# Interface mutations in a minibinder against a PPC domain-containing protein

The target was a PPC domain-containing protein from Staphylothermus.

Target sequence: MFKLKNIHVFRIPSGEEIVSYINEYAEKHGIEAGMLSIIGSLENVEIGYYDRGLNKYVAKTFPGTYELVSGNGNISLKEGKPMAHIHVVIGDRNYNAHAGHLVKATVYVAEVVILEFEGDKKLVREHMGGDLWLWRTSEE

Starting binder sequence: VSERSERAYRAALAAARAIYRGGKALDNFEYRRRASDAIQELIPLMTDEQMREVAAEQERLTALHKAERRRRR

Here is the predicted structure of the unmutated complex.
Amino acid sequence: MFKLKNIHVFRIPSGEEIVSYINEYAEKHGIEAGMLSIIGSLENVEIGYYDRGLNKYVAKTFPGTYELVSGNGNISLKEGKPMAHIHVVIGDRNYNAHAGHLVKATVYVAEVVILEFEGDKKLVREHMGGDLWLWRTSEE
Amino acid sequence: VSERSERAYRAALAAARAIYRGGKALDNFEYRRRASDAIQELIPLMTDEQMREVAAEQERLTALHKAERRRRR
């Protein structure tokens, strides 16, 4: 069972890479488990989609600036280090949406909330084949 | 390989470079906004590979702009 620990609220500096910044923040603050929410604006966004036929993520790069309409995800341990797993919806200037797994992006604006968890055991991702690193099920 | 996508790709690179040359006095925040705006309408005309290459060039020019701004301070 997990309990709420600290709540982290901050802005990522413009120009930083959003995924590595959050991972480094989590490592610096000892965050091993959590939930996160992000809104803002991103540049040169790379979004992945898990292709089950290829058993891997395939990615597409979107140059230019996009609204980060929804950024949500979690933090857990992968190979002993905190790792943010984030899915996004981004909007373009024509109000079209693009969505998927956030691989990387440059921050123009990013306002972040992290709900840090603490619990009786660690929240860990295990390799399940291909590009999949998953939590254990509730039965495990 | 299409002529249309190749023209859009070359136009996007040319626009990015022109904004960089003309925007050296801008702060990096404002520069990046203008650089993105200059290519935005061309993005739907490009292939995924061309889009990736334009993004890489914008990152390179942004780094150069940031370095120029630091030296002027």

All structures were generated computationally, and the effects on binding were predicted from them rather than measured.

## Binder helix 2 and target E43 and R93

Candidate 1 carried R32Q+Q40M+E41D, all on binder helix 2. In the starting design, the first reference, R32 formed a salt bridge with target E43 and hydrogen bonds to S14 and the V107 backbone. Binder Q40 bonded to the target T65 backbone and lay against R93, with which binder E41 paired. With these mutations present, the binder's hold was predicted to loosen. No reliable binding mode emerged, so the loss of the salt bridges was only a possible cause.

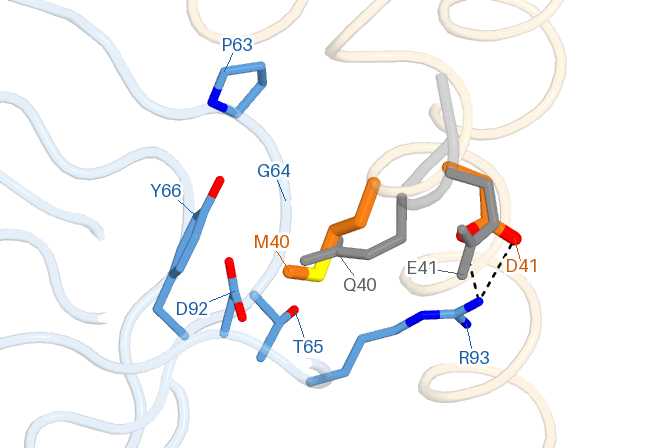
Q40M and E41D near target T65, Y66 and R93, with old side chains in gray, new ones in orange and target residues in blue. Throughout, dashed lines are the polar contacts of just the one model drawn; the text follows the consensus of the predictions, so the two can differ.

Candidate 2 carried N28Q+Q40M+Q58M. Binder N28 had no persistent partner, Q40 met target T65 and R93, and Q58 on helix 3 grazed target N44, P63 and G64. Following these mutations, the complex showed greatly improved predicted binding, and the candidate became the reference. M40 gave up the hydrogen bond and rested against target Y66 and R93, while the other two positions gained no contacts. Methionine plausibly suited the aromatic ring and arginine's aliphatic stem, although its effect was not isolated.

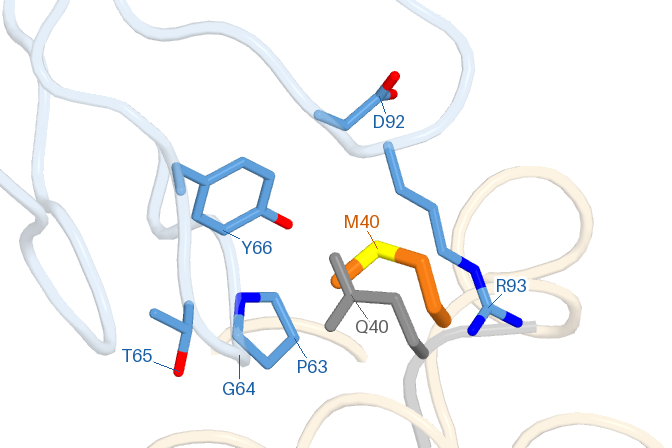
Q40M beside target T65, Y66 and R93.

In candidate 3, the binder was changed by R32Q+I43V. R32 had engaged target S14, E43, V107 and Y108, and binder I43 had touched target P63. What followed was a predicted enhancement, and both mutations were carried forward. Q32 hydrogen-bonded to target E43 and the backbones of G15 and V107, binder S36 gained a bond to E43, and V43 stayed on target P63. An amide, which both donates and accepts hydrogen bonds, may have matched this site better than arginine, though valine could also have contributed.

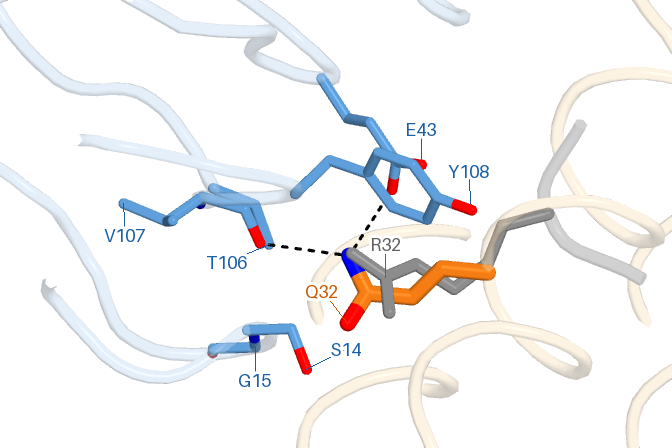
R32Q among target S14, G15, E43, V107 and Y108.

## Binder helix 3 and the surface around target N44 and P63

Candidate 4 introduced Q32R+A55T+E59L. Binder Q32 held the network just described, A55 sat against target N44 and P63, and E59 touched N44 and formed a salt bridge with target K104. The computed effect was a much looser hold. R32 paired with target E43 but lacked the backbone bonds, and binder S36 lost its bond to E43. T55 additionally reached target T61, and L59 remained on N44. The disrupted network was a likely cause, as was crowding at position 55.

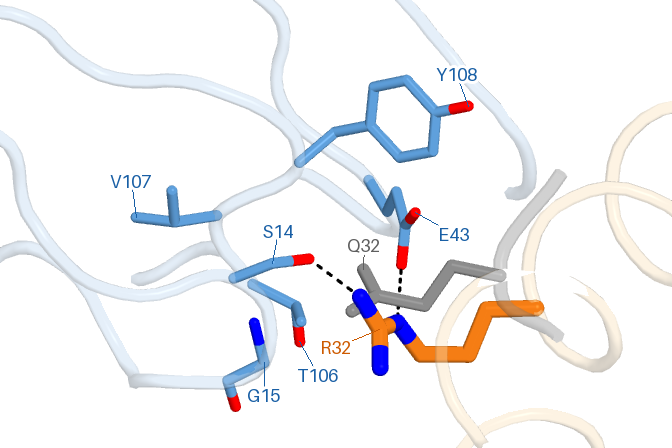
Q32R near target G15, E43 and V107.

Candidate 5 carried only A67E, at a helix 3 position with no lasting target contact. Against the reference, its predicted binding was about equivalent, and it was not retained. E67 likewise found no partner, which probably explained the tolerance, although binder F29 picked up a contact with target V109.

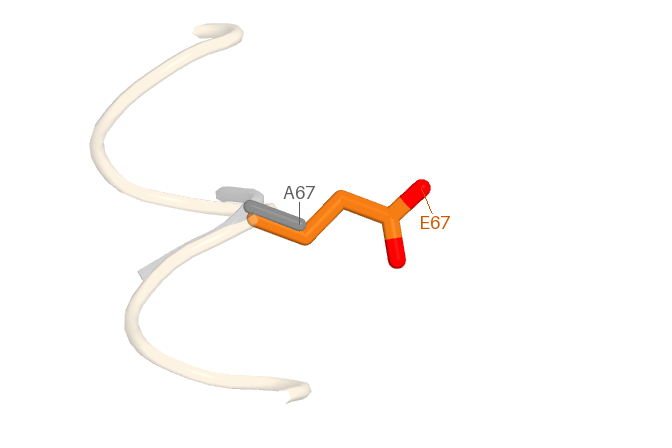
A67E, with no target residue close enough to be drawn.

Candidate 6 carried E59I, replacing the glutamate that touched target N44 and paired with K104. With isoleucine present, the hold was predicted to tighten, and this became the reference. I59 kept the N44 contact without the salt bridge. An exposed ion pair often barely repays the cost of shedding water, so a compact nonpolar contact may have been worth more.

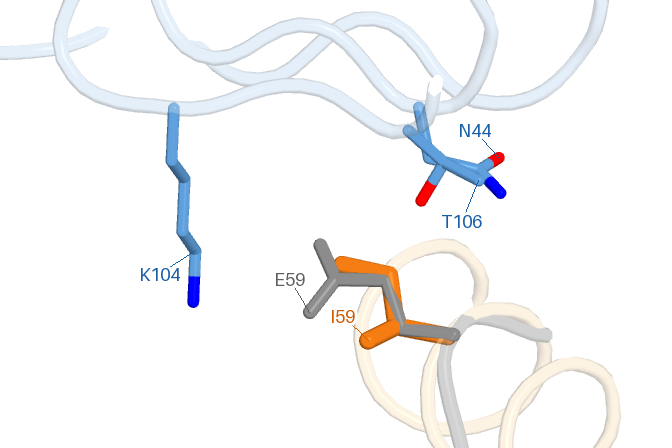
E59I beside target N44, K104 and T106.

Candidate 7 combined Q28D+V43I on helix 2, where Q28 now lay against target S14 and V43 against P63. After these changes, the complex showed severely impaired binding in the prediction. D28 only brushed S14. Binder I43 still met P63, but binder V54 lost its contact there, and D48 no longer packed against target K60. The larger isoleucine may have shifted helix 3, or aspartate, a poor helix former, may have unsettled helix 2.

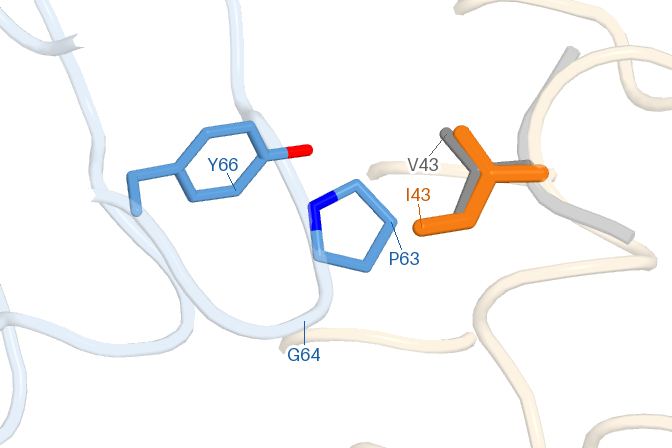
V43I near target P63, G64 and Y66.

Candidate 8 altered the binder by D48Y+I59L. D48 had formed a salt bridge with target K60, and I59 had touched N44. A large predicted impairment followed, and the binder could not be placed with confidence. Tyrosine could not supply the charge that complemented K60, a plausible cause that was not separable from the leucine.

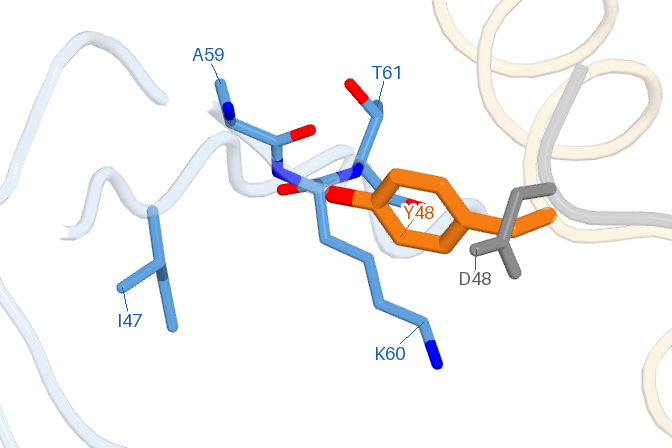
D48Y, overlaid on the reference pose, near target K60 and T61.

Candidate 9 made the single change I59H, at the binder residue resting on target N44. The modelled effect was a far looser hold. H59 hydrogen-bonded to target T106 and the N44 backbone and also touched K104 and A105, while binder S36 lost target G64 and V54 lost P63. The extra local contacts may have come at the price of burying a polar ring and disturbing the fit elsewhere.

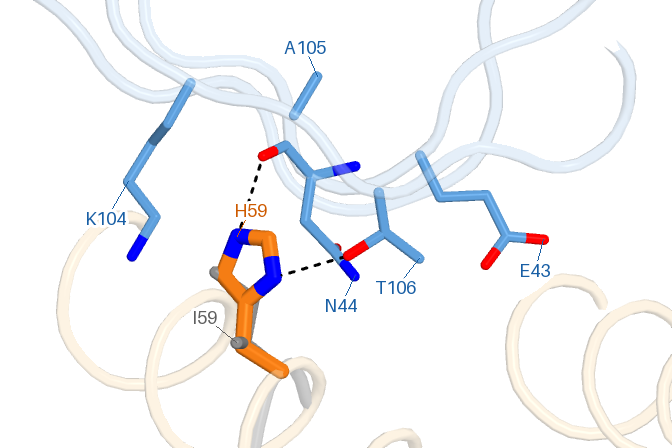
I59H among target N44, K104, A105 and T106.

Candidate 10 carried M51A+A55S. Both original residues touched target P63, and A55 also met N44. Relative to the reference, predicted binding was worse. Both replacements still reached P63, but S55 lost N44, and binder D48, R52 and V54 lost their packing against target K60, T61 and P63, respectively. A new salt bridge from binder R70 to target E16 apparently did not offset the thinner nonpolar cover around the proline.

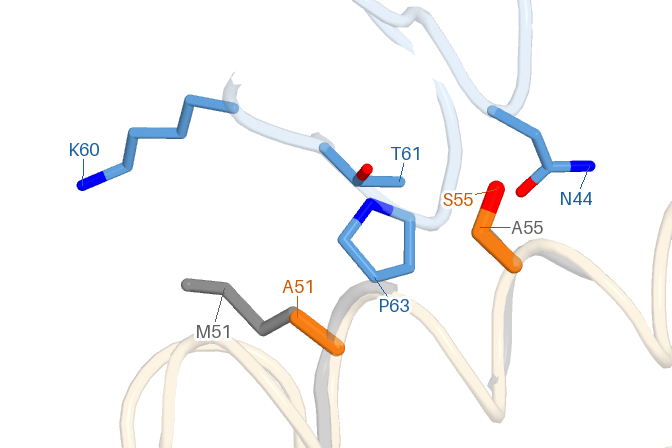
M51A and A55S near target N44, K60, T61 and P63.

## The region of target S14, G15 and Y108

Candidate 11 carried Q28E+Q32R. Binder Q28 touched target S14, while Q32 bonded to G15, E43 and V107 and lay against Y108. With this pair in place, the hold was expected to loosen greatly. E28 lost steady contact with the target. R32 bonded to S14, E43 and V107 but not G15, and binder S36 switched its hydrogen bonding from target E43 to T65. As in candidate 4, arginine seemed to rearrange the polar network, though position 28 may have shared the blame.

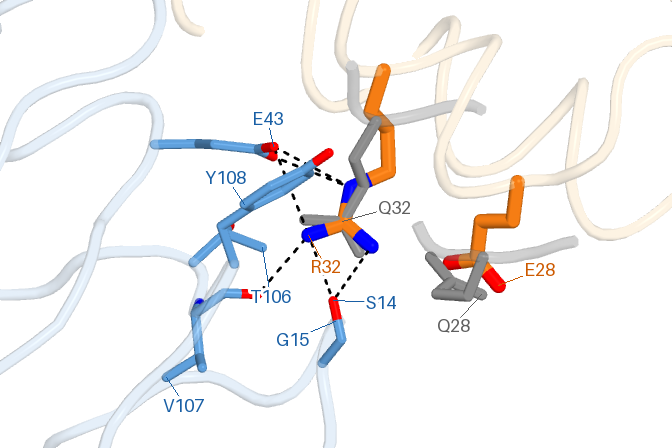
Q28E and Q32R near target S14, G15, E43 and V107.

Candidate 12 carried R33N+R52L. Binder R33 only skimmed target E43 and Y108, and R52 leaned on target T61. Following the mutations, computed binding was strongly impaired, with no dependable model of the complex. These modest contacts did not explain so large an effect.

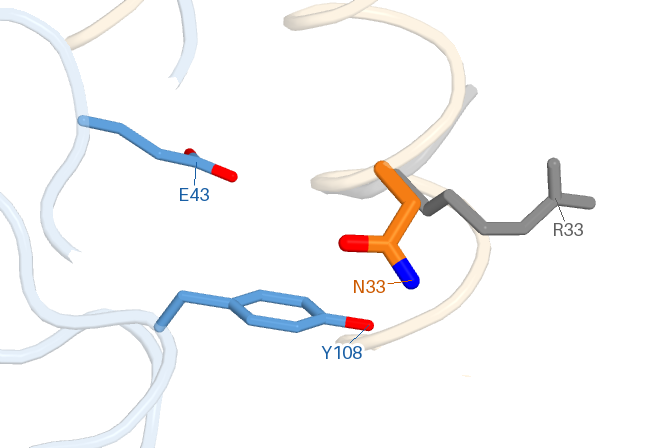
R33N, overlaid on the reference pose, beside target E43 and Y108.

In candidate 13, Q32R+A55V replaced the glutamine bonded to target G15, E43 and V107 and the alanine against target N44 and P63. The predicted result was a large impairment, and the binding mode was uncertain. Arginine may again have disturbed the network, and the branched valine may have been too bulky for the alanine's place.

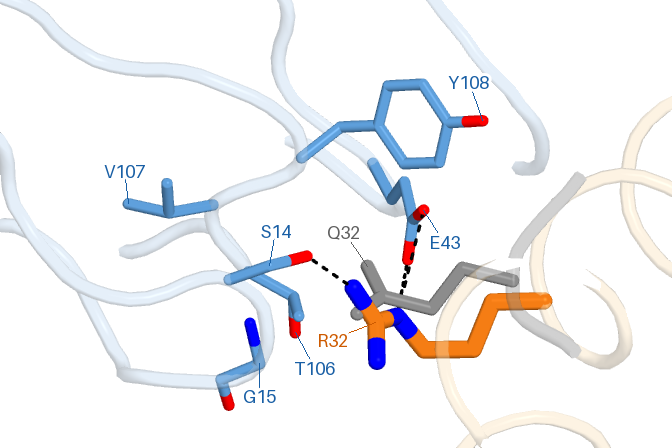
Q32R beside target G15, E43, V107 and Y108.

Candidate 14 introduced Q32Y+M40S+E41Y. Binder Q32 bridged target G15, E43 and V107, M40 covered target G64, T65 and R93, and E41 made only glancing contact with R93. The predicted hold was much weaker, and no trustworthy placement was found. Tyrosine probably could not reproduce the amide's bonds, nor serine the reach of methionine.

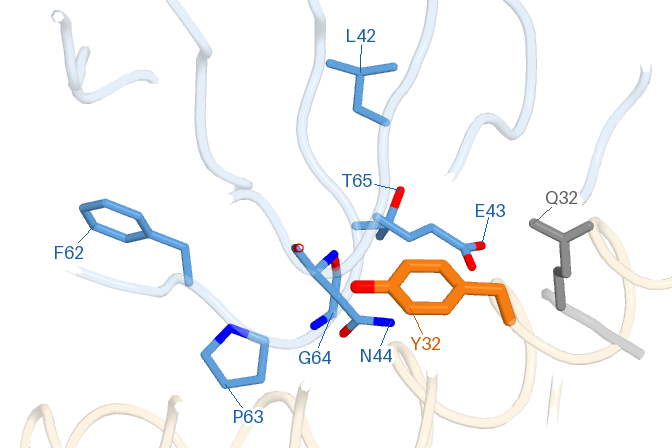
Q32Y, overlaid on the reference pose, with target E43, N44, P63 and G64.

Candidate 15 carried Q28N+T62D. Binder Q28 rested on target S14, and T62 lightly touched target G15 and T106. Compared with the reference, it was predicted to bind far worse, and its position on the target was unresolved. Shortening residue 28 or placing a charge near the target loop might have been responsible, but the contacts offered little evidence.

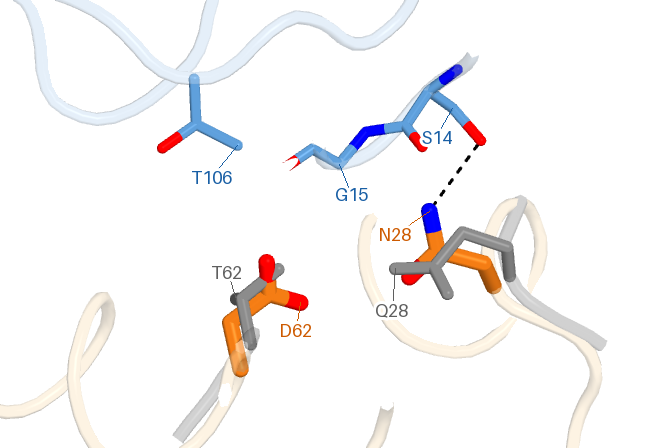
Q28N and T62D near target S14, G15 and T106.

Candidate 16 carried Q28E+Q32G+V54S. Binder Q28 met target S14, Q32 bonded to G15, E43 and V107, and V54 touched target P63. With all three mutations present, the hold was predicted to loosen sharply, and no reliable complex was obtained. Glycine removed the bonding side chain and tends to destabilize helices, while serine made a nonpolar contact site polar; either could have contributed, as could E28.

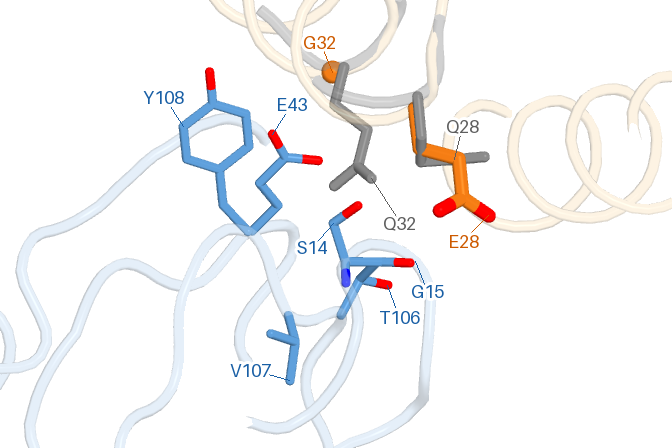
Q28E and Q32G, overlaid on the reference pose, near target S14, G15, E43 and V107.

## The interface as a whole

The best design was candidate 6, which carried N28Q+R32Q+Q40M+I43V+Q58M+E59I. Its interface was modelled with confidence, and it was predicted to bind far better than the starting design.

Final binder sequence: VSERSERAYRAALAAARAIYRGGKALDQFEYQRRASDAIMELVPLMTDEQMREVAAEMIRLTALHKAERRRRR

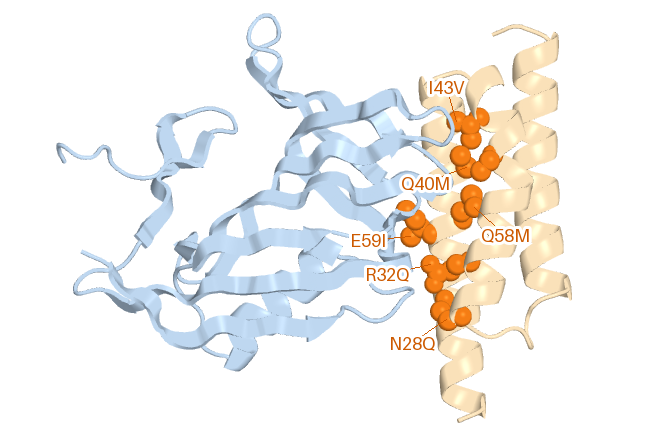
The final complex, with the target in pale blue, the binder in pale orange and side chains that differ from the start as orange spheres.

On binder helix 2, the predictions favored glutamine at 32, bonding to target E43 and the G15 and V107 backbones, supported by a small hydroxyl side chain at 36. Around these they favored glutamine at 28 against target S14 and methionine at 40 across G64, T65 and R93, with the aromatic binder F29 on Y108. Target P63 was best covered by nonpolar binder residues: I39, V43, M51, V54 and a small A55. On helix 3, an acid at 48 for target K60 and isoleucine at 59 against N44 completed the preferred surface. Of these preferences, only that at 59 rested on single mutations, and positions 29, 36 and 39 were never varied.

The predictions disfavored histidine at 59, despite its added hydrogen bonds. They also disfavored combinations that replaced Q32, put an acid at 28, removed the charge at 48, or made the cluster around target P63 more polar or more crowded.